# Side-chain swaps in a minibinder against a DUF7053 domain-containing protein

The starting design is a 63-residue, three-helix minibinder set against a DUF7053 domain-containing protein from Botryobasidium botryosum FD-172 SS1.

Target sequence: MSTATIVSSKIINAPIADVISILHDPPRMAHLNPLVVSVVQSAEDPQLYTITDKMKLGGVVPMPSFSYTARFAPVEDGVDSEVEAMGLLKSHNQWRARAIGESQCEVTETAFVDVSKFFKPFVMRTTKQAHADLLETMAKELEKPKETRSG

Starting binder: DPDDFDFDPDDADDVIEMIELALEEAGRKPLTKEQKEAVHHVVADIGAGDEELLFNAILRILS

The binder's opening loop and helix 1 cover target Phe118, Phe119 and Phe122. Helix 2 touches target Leu57, while helix 3 runs from target Phe122 and Arg125 toward Met55, Phe66 and Met86. All structures and binding outcomes here come from computation, not measurement. Each step is compared with the reference, the best design so far.

## Step 1: L53V+L59D+L62Y+S63T

Carrying L53V+L59D+L62Y+S63T, the binder is predicted to bind worse than the starting reference. Binder Leu53 originally meets target Leu57, Leu59 and Ser63 meet target Phe66, and Leu62 meets target Met86. The variant cannot be placed reliably. Burying aspartate beside a phenyl ring may be costly, but no swap is isolated.

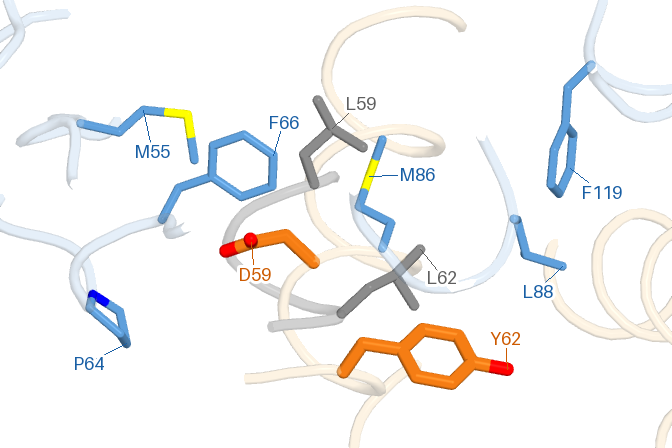
L59D and L62Y (old side chains gray, new orange) near target Phe66 and Met86 (blue). Throughout, dashed lines are the polar contacts of just the one model drawn; the text goes by what most predictions agree on, which may be fewer bonds.

## Step 2: L53E+L59M+R60A

With L53E+L59M+R60A, predicted binding improves, and this becomes the reference. In helix 3, Glu53 lies against target Met55 and hydrogen-bonds to the Gly58 backbone. Binder Met59 keeps target Phe66 and adds Met86. Binder Ala60 gives up arginine's salt bridge to target Asp53 but retains Met63 and Pro64. Binder Val42, Asn56 and Ala57 also gain contacts, suggesting a closer overall fit.

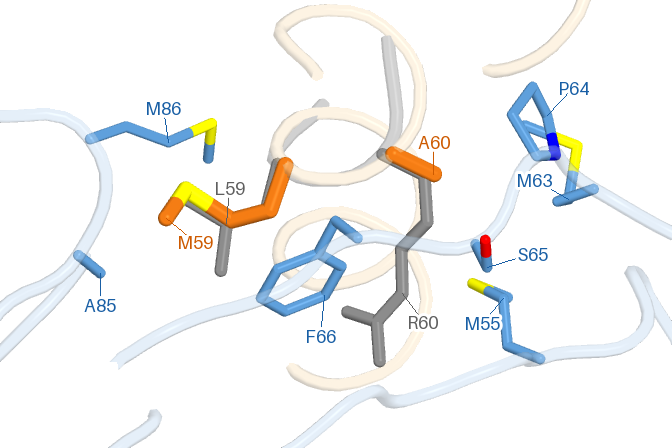
R60A and L59M with target Met63, Pro64, Phe66 and Met86.

## Step 3: D45E

The D45E variant shows essentially unchanged predicted binding and is not kept. Asp45 in helix 2 only grazes target Leu57, and glutamate finds no lasting partner, so little seems at stake.

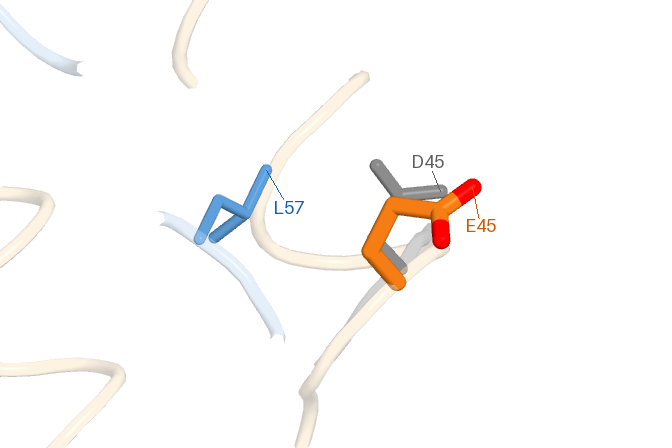
D45E beside target Leu57.

## Step 4: E20N+L21N+N56H

For E20N+L21N+N56H, the prediction is worse binding, and the reference stands. Binder position 20 remains off the interface and position 21 still meets target Phe118. Binder His56 keeps target Leu35 and Met55, adding Phe66 and a hydrogen bond to Asp53. These contacts do not explain the decline.

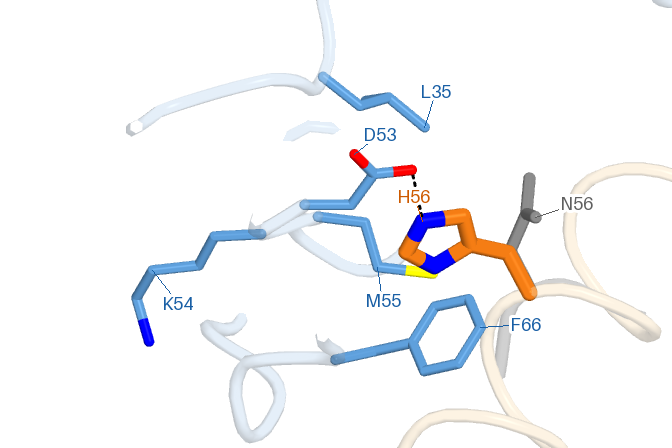
N56H among target Leu35, Asp53, Met55 and Phe66.

## Step 5: D4R+L23F+E53R+A60N

D4R+L23F+E53R+A60N leaves the modelled hold far looser, with no dependable pose. In the reference, the replaced residues touch target Pro121, Leu88, Met55 with Gly58, and Met63 with Pro64, respectively. Either the charge reversals or the added bulk could be responsible.

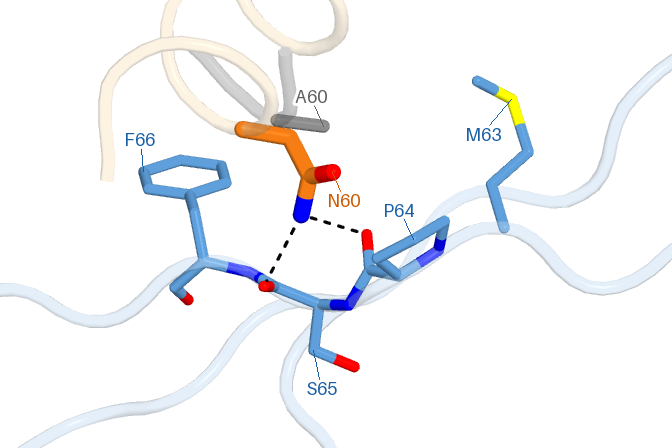
A60N near target Met63 and Pro64.

## Step 6: D1H+F7M+R28H

The D1H+F7M+R28H binder is expected to bind far more weakly than the reference, and its placement is uncertain. Binder Asp1 has no steady partner, so disturbing Phe7 on target Phe122, or the hydrogen bond from binder Arg28 to the target Met86 backbone, seems the likelier cause.

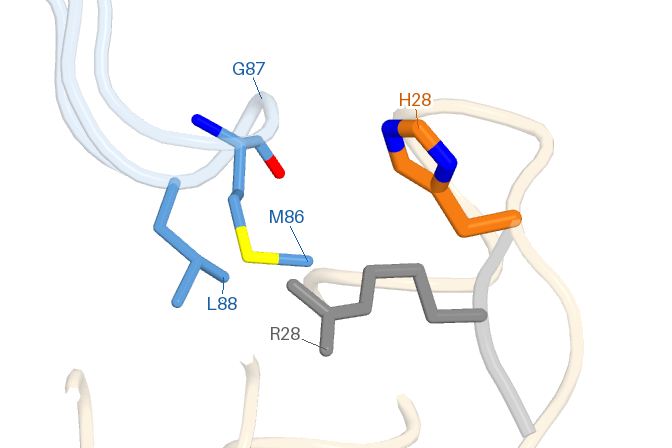
R28H near target Met86, Gly87 and Leu88.

## Step 7: T32S

Carrying T32S, the binder is predicted to bind like the reference, which stays. Neither side chain at this loop position engages the target.

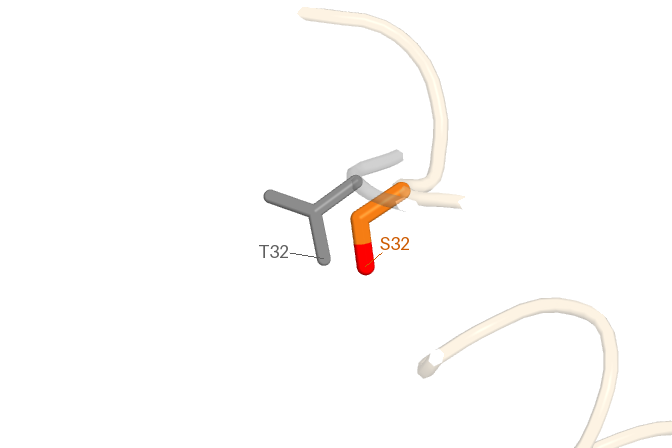
T32S, with no target residue close enough to draw.

## Step 8: A60S

With A60S, computed binding stays about where it is, and alanine is retained. Serine keeps target Met63 and trades packing against Pro64 for a hydrogen bond to its backbone. That bond may only repay the cost of stripping water from the hydroxyl.

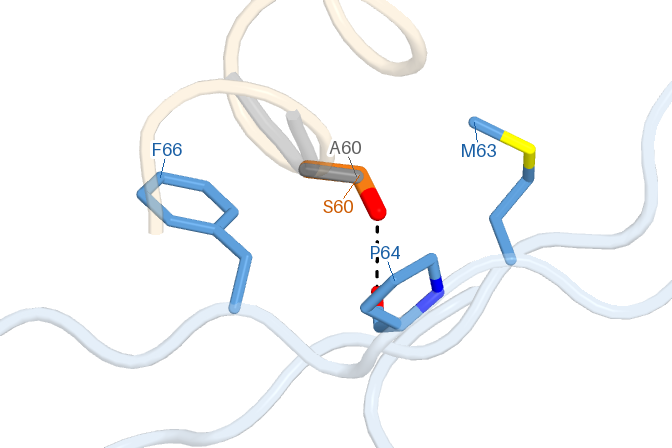
A60S with target Met63, Pro64 and Phe66.

## Step 9: D3P+E51D+E53R

The D3P+E51D+E53R variant shows greatly reduced predicted binding. Binder position 3 remains free, and Asp51 preserves the salt bridge to target Arg125. Binder Arg53 still meets target Met55 but lacks the Gly58 hydrogen bond, and binder Asn56 loses target Met55. Arginine's side chain cannot accept a hydrogen bond as glutamate's can, which may contribute.

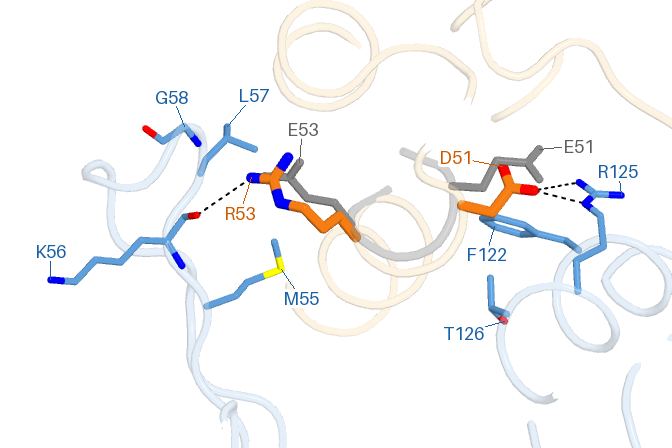
E53R and E51D with target Met55, Gly58 and Arg125.

## Step 10: E52R+A57L+A60G+I61V

For E52R+A57L+A60G+I61V, the prediction is much worse binding. Binder Arg52 turns a like-charge approach to target Asp133 into a salt bridge. However, binder Leu57 and Gly60 only skim the target around Met55 and Pro64, and binder Val61 loses target Met63. The lost packing along helix 3 plausibly outweighs the charge pair.

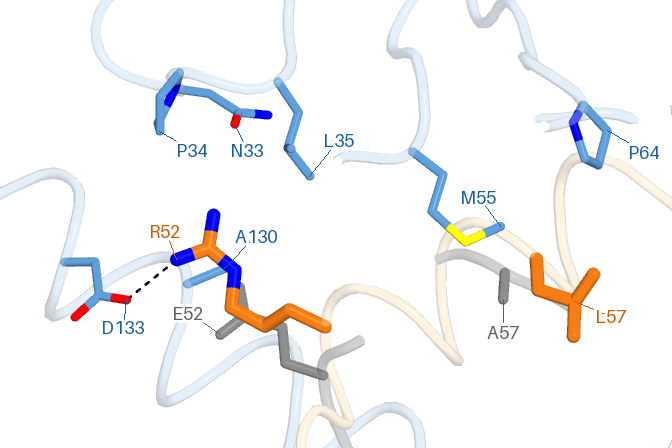
E52R and A57L with target Met55, Pro64, Ala130 and Asp133.

## Step 11: E51P+F55L+A60R

E51P+F55L+A60R leaves the predicted hold much looser. Binder Pro51 forfeits the salt bridge to target Arg125, and binder Leu55 offers target Phe122 a smaller, nonaromatic surface. Binder Arg60 regains target Asp53 but leaves Met63 and Pro64. Any of these losses could matter.

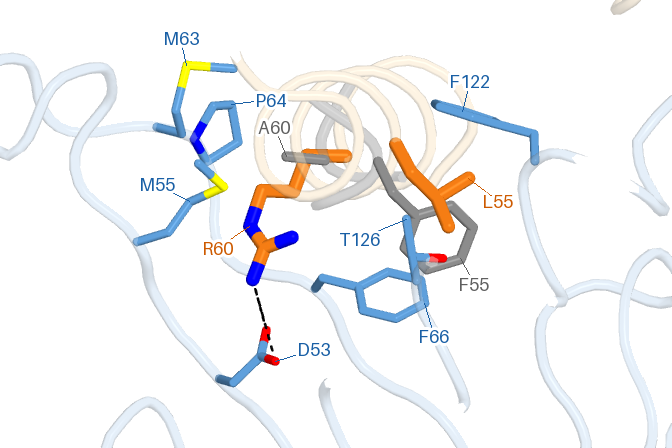
A60R and F55L with target Asp53, Phe66 and Phe122.

## Step 12: P9L+L21N+E52Q+N56H

The P9L+L21N+E52Q+N56H binder is expected to bind more strongly and becomes the reference. Unlike proline, Leu9 in the opening loop reaches target Phe122, while binder Phe7 shifts to target Phe118. Binder Gln52 removes a negative charge near target Asp133 and adds contact with Gln129. Binder Asn21 keeps target Phe118, and binder His56 adds target Phe66. Because L21N+N56H also appears in step 4, the difference probably lies in P9L, E52Q or retaining binder Glu20.

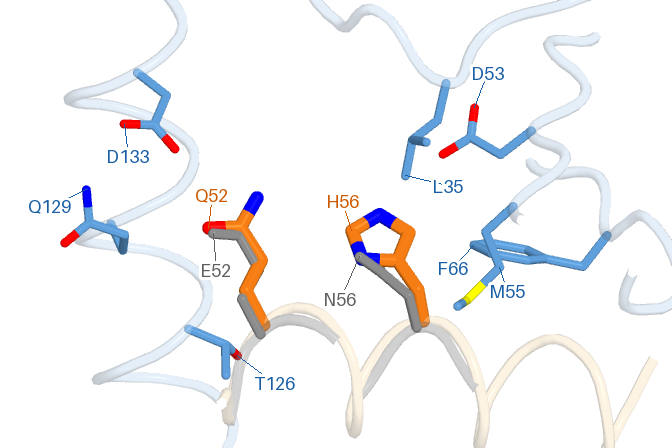
E52Q and N56H with target Leu35, Phe66, Gln129 and Asp133.

## Step 13: L9F+A26S+A57D

Carrying L9F+A26S+A57D, the binder is predicted to bind far worse than the new reference. Binder positions 9 and 26 keep their partners, although Phe7 loses target Phe118. Binder Asp57 presses a charge against target Met55 and Leu57, which alanine only brushes, probably a poor match for this nonpolar patch.

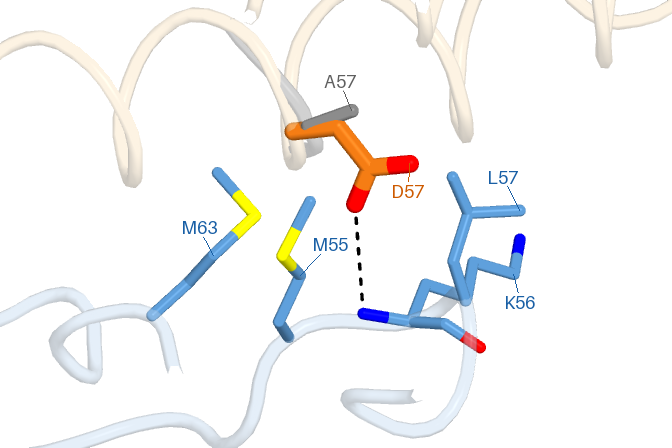
A57D beside target Met55 and Leu57.

## Step 14: N21D+A26R+E51A

With N21D+A26R+E51A, predicted binding falls sharply and no reliable pose emerges. The swaps put charges where the reference approaches target Phe118 and Leu88, and remove the acidic partner of target Arg125. All three are plausible costs.

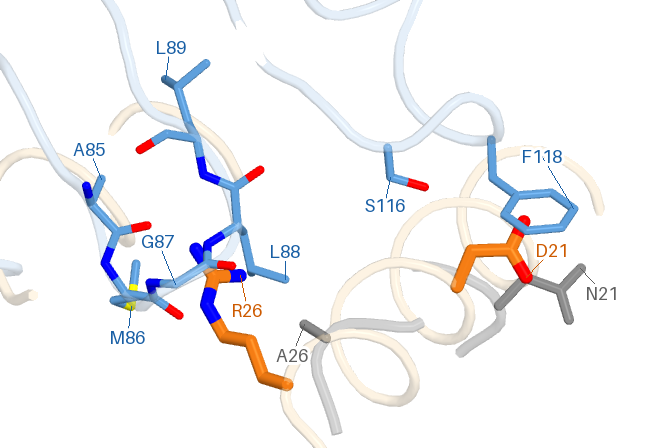
A26R and N21D, laid onto the reference pose, near target Leu88 and Phe118.

## Step 15: I19E+D45N+I58M+L62I

The I19E+D45N+I58M+L62I variant shows greatly reduced computed binding and cannot be positioned with confidence. The original residues rest on target Phe119, Leu57, Phe122 and Met86, respectively. Glutamate facing an aromatic ring is one suspect, and reshaped packing on helix 3 is another.

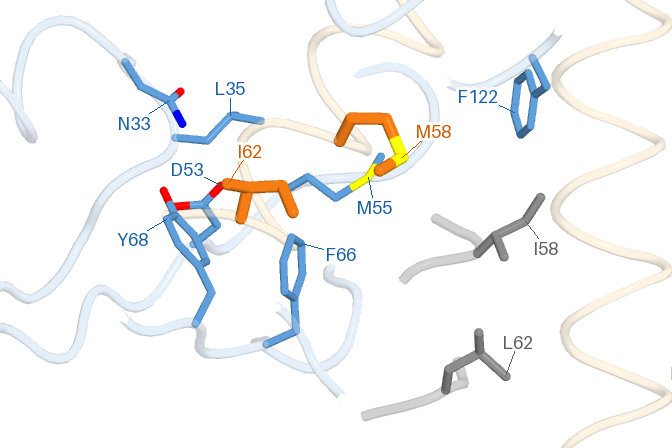
L62I and I58M, laid onto the reference pose, with target Met55, Phe66 and Phe122.

## Step 16: F5H+A26L+M59L+A60S

For F5H+A26L+M59L+A60S, the prediction is little change, so the reference stays. Binder His5 loses target Lys117 and Phe118, whereas binder Leu26 gains packing against target Met1 and Leu88. Binder Leu59 keeps methionine's partners, and Ser60 bonds to the target Pro64 backbone. Gains and losses may cancel.

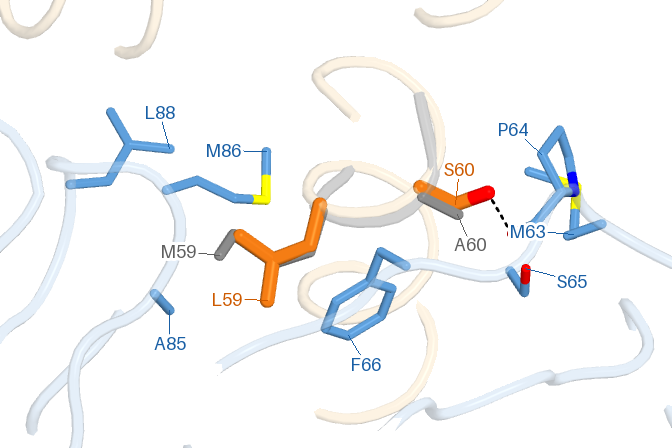
A60S and M59L with target Pro64, Phe66 and Met86.

## Step 17: E51W

E51W leaves the modelled hold looser. Tryptophan lies against target Phe122 and Arg125 but cannot form glutamate's salt bridge, and binder Phe5 loses target Lys117 and Phe118. This single swap suggests that charge pairing serves better here than bulk.

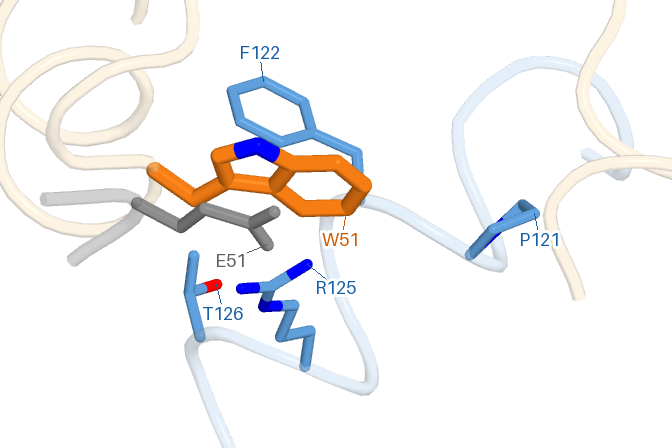
E51W beside target Phe122 and Arg125.

## Step 18: L23I

The L23I binder is expected to bind more strongly than the reference, and the swap is kept. Both side chains reach target Leu88 from helix 1, so the contacts do not explain the gain. Isoleucine's branching may simply fit better.

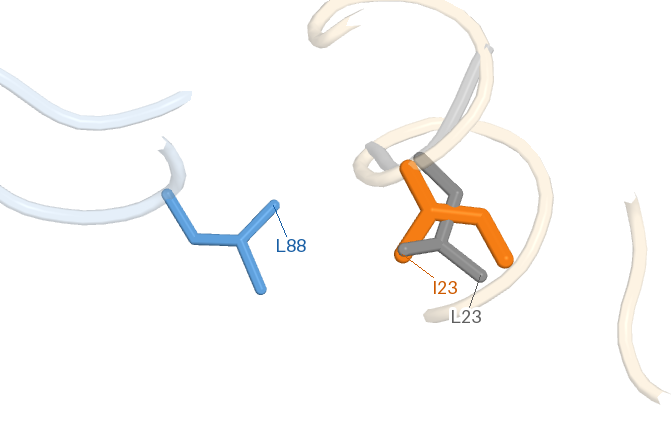
L23I beside target Leu88.

## The final design and what the target favors

The best design comes from step 18 and carries P9L+L21N+L23I+E52Q+L53E+N56H+L59M+R60A. Its predicted binding is far better than the start's, and its interface is modelled with confidence.

Final binder: DPDDFDFDLDDADDVIEMIENAIEEAGRKPLTKEQKEAVHHVVADIGAGDEQELFHAIMAILS

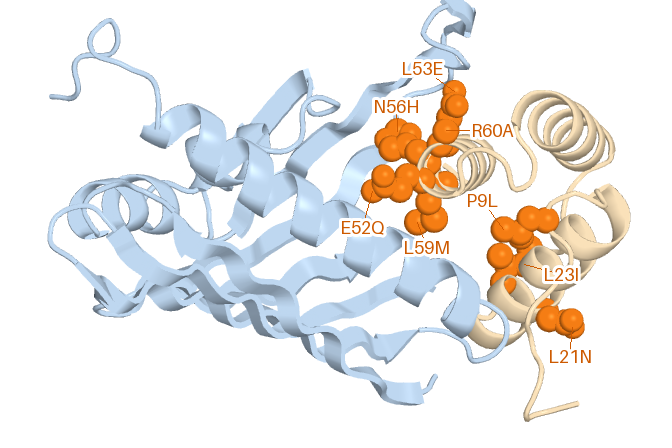
The final complex, with the target pale blue, the binder pale orange and changed side chains as orange spheres.

The predictions favor broad nonpolar cover of target Phe118, Phe119 and Phe122, supplied by binder Phe7, Leu9, Met18, Ile19, Leu54, Phe55 and Ile58. Around target Phe66, Met86 and Leu88, they favor isoleucine at binder position 23 and accommodate methionine or leucine at 59, alongside binder His56 and Leu62. Small side chains suit the patch at target Met55, Met63 and Pro64: alanine at binder position 57, and alanine or serine at 60.

The favored polar contacts pair binder Glu51 with target Arg125, binder Glu53 with the target Gly58 backbone, and binder Arg28 with the target Met86 backbone, leaving a neutral Gln52 near target Asp133. Most of this evidence comes from combined swaps. Within that limit, the predictions argue against new charges at binder positions 19, 57 and 59, arginine at 53, replacing Glu51, and sacrificing close packing to gain a salt bridge.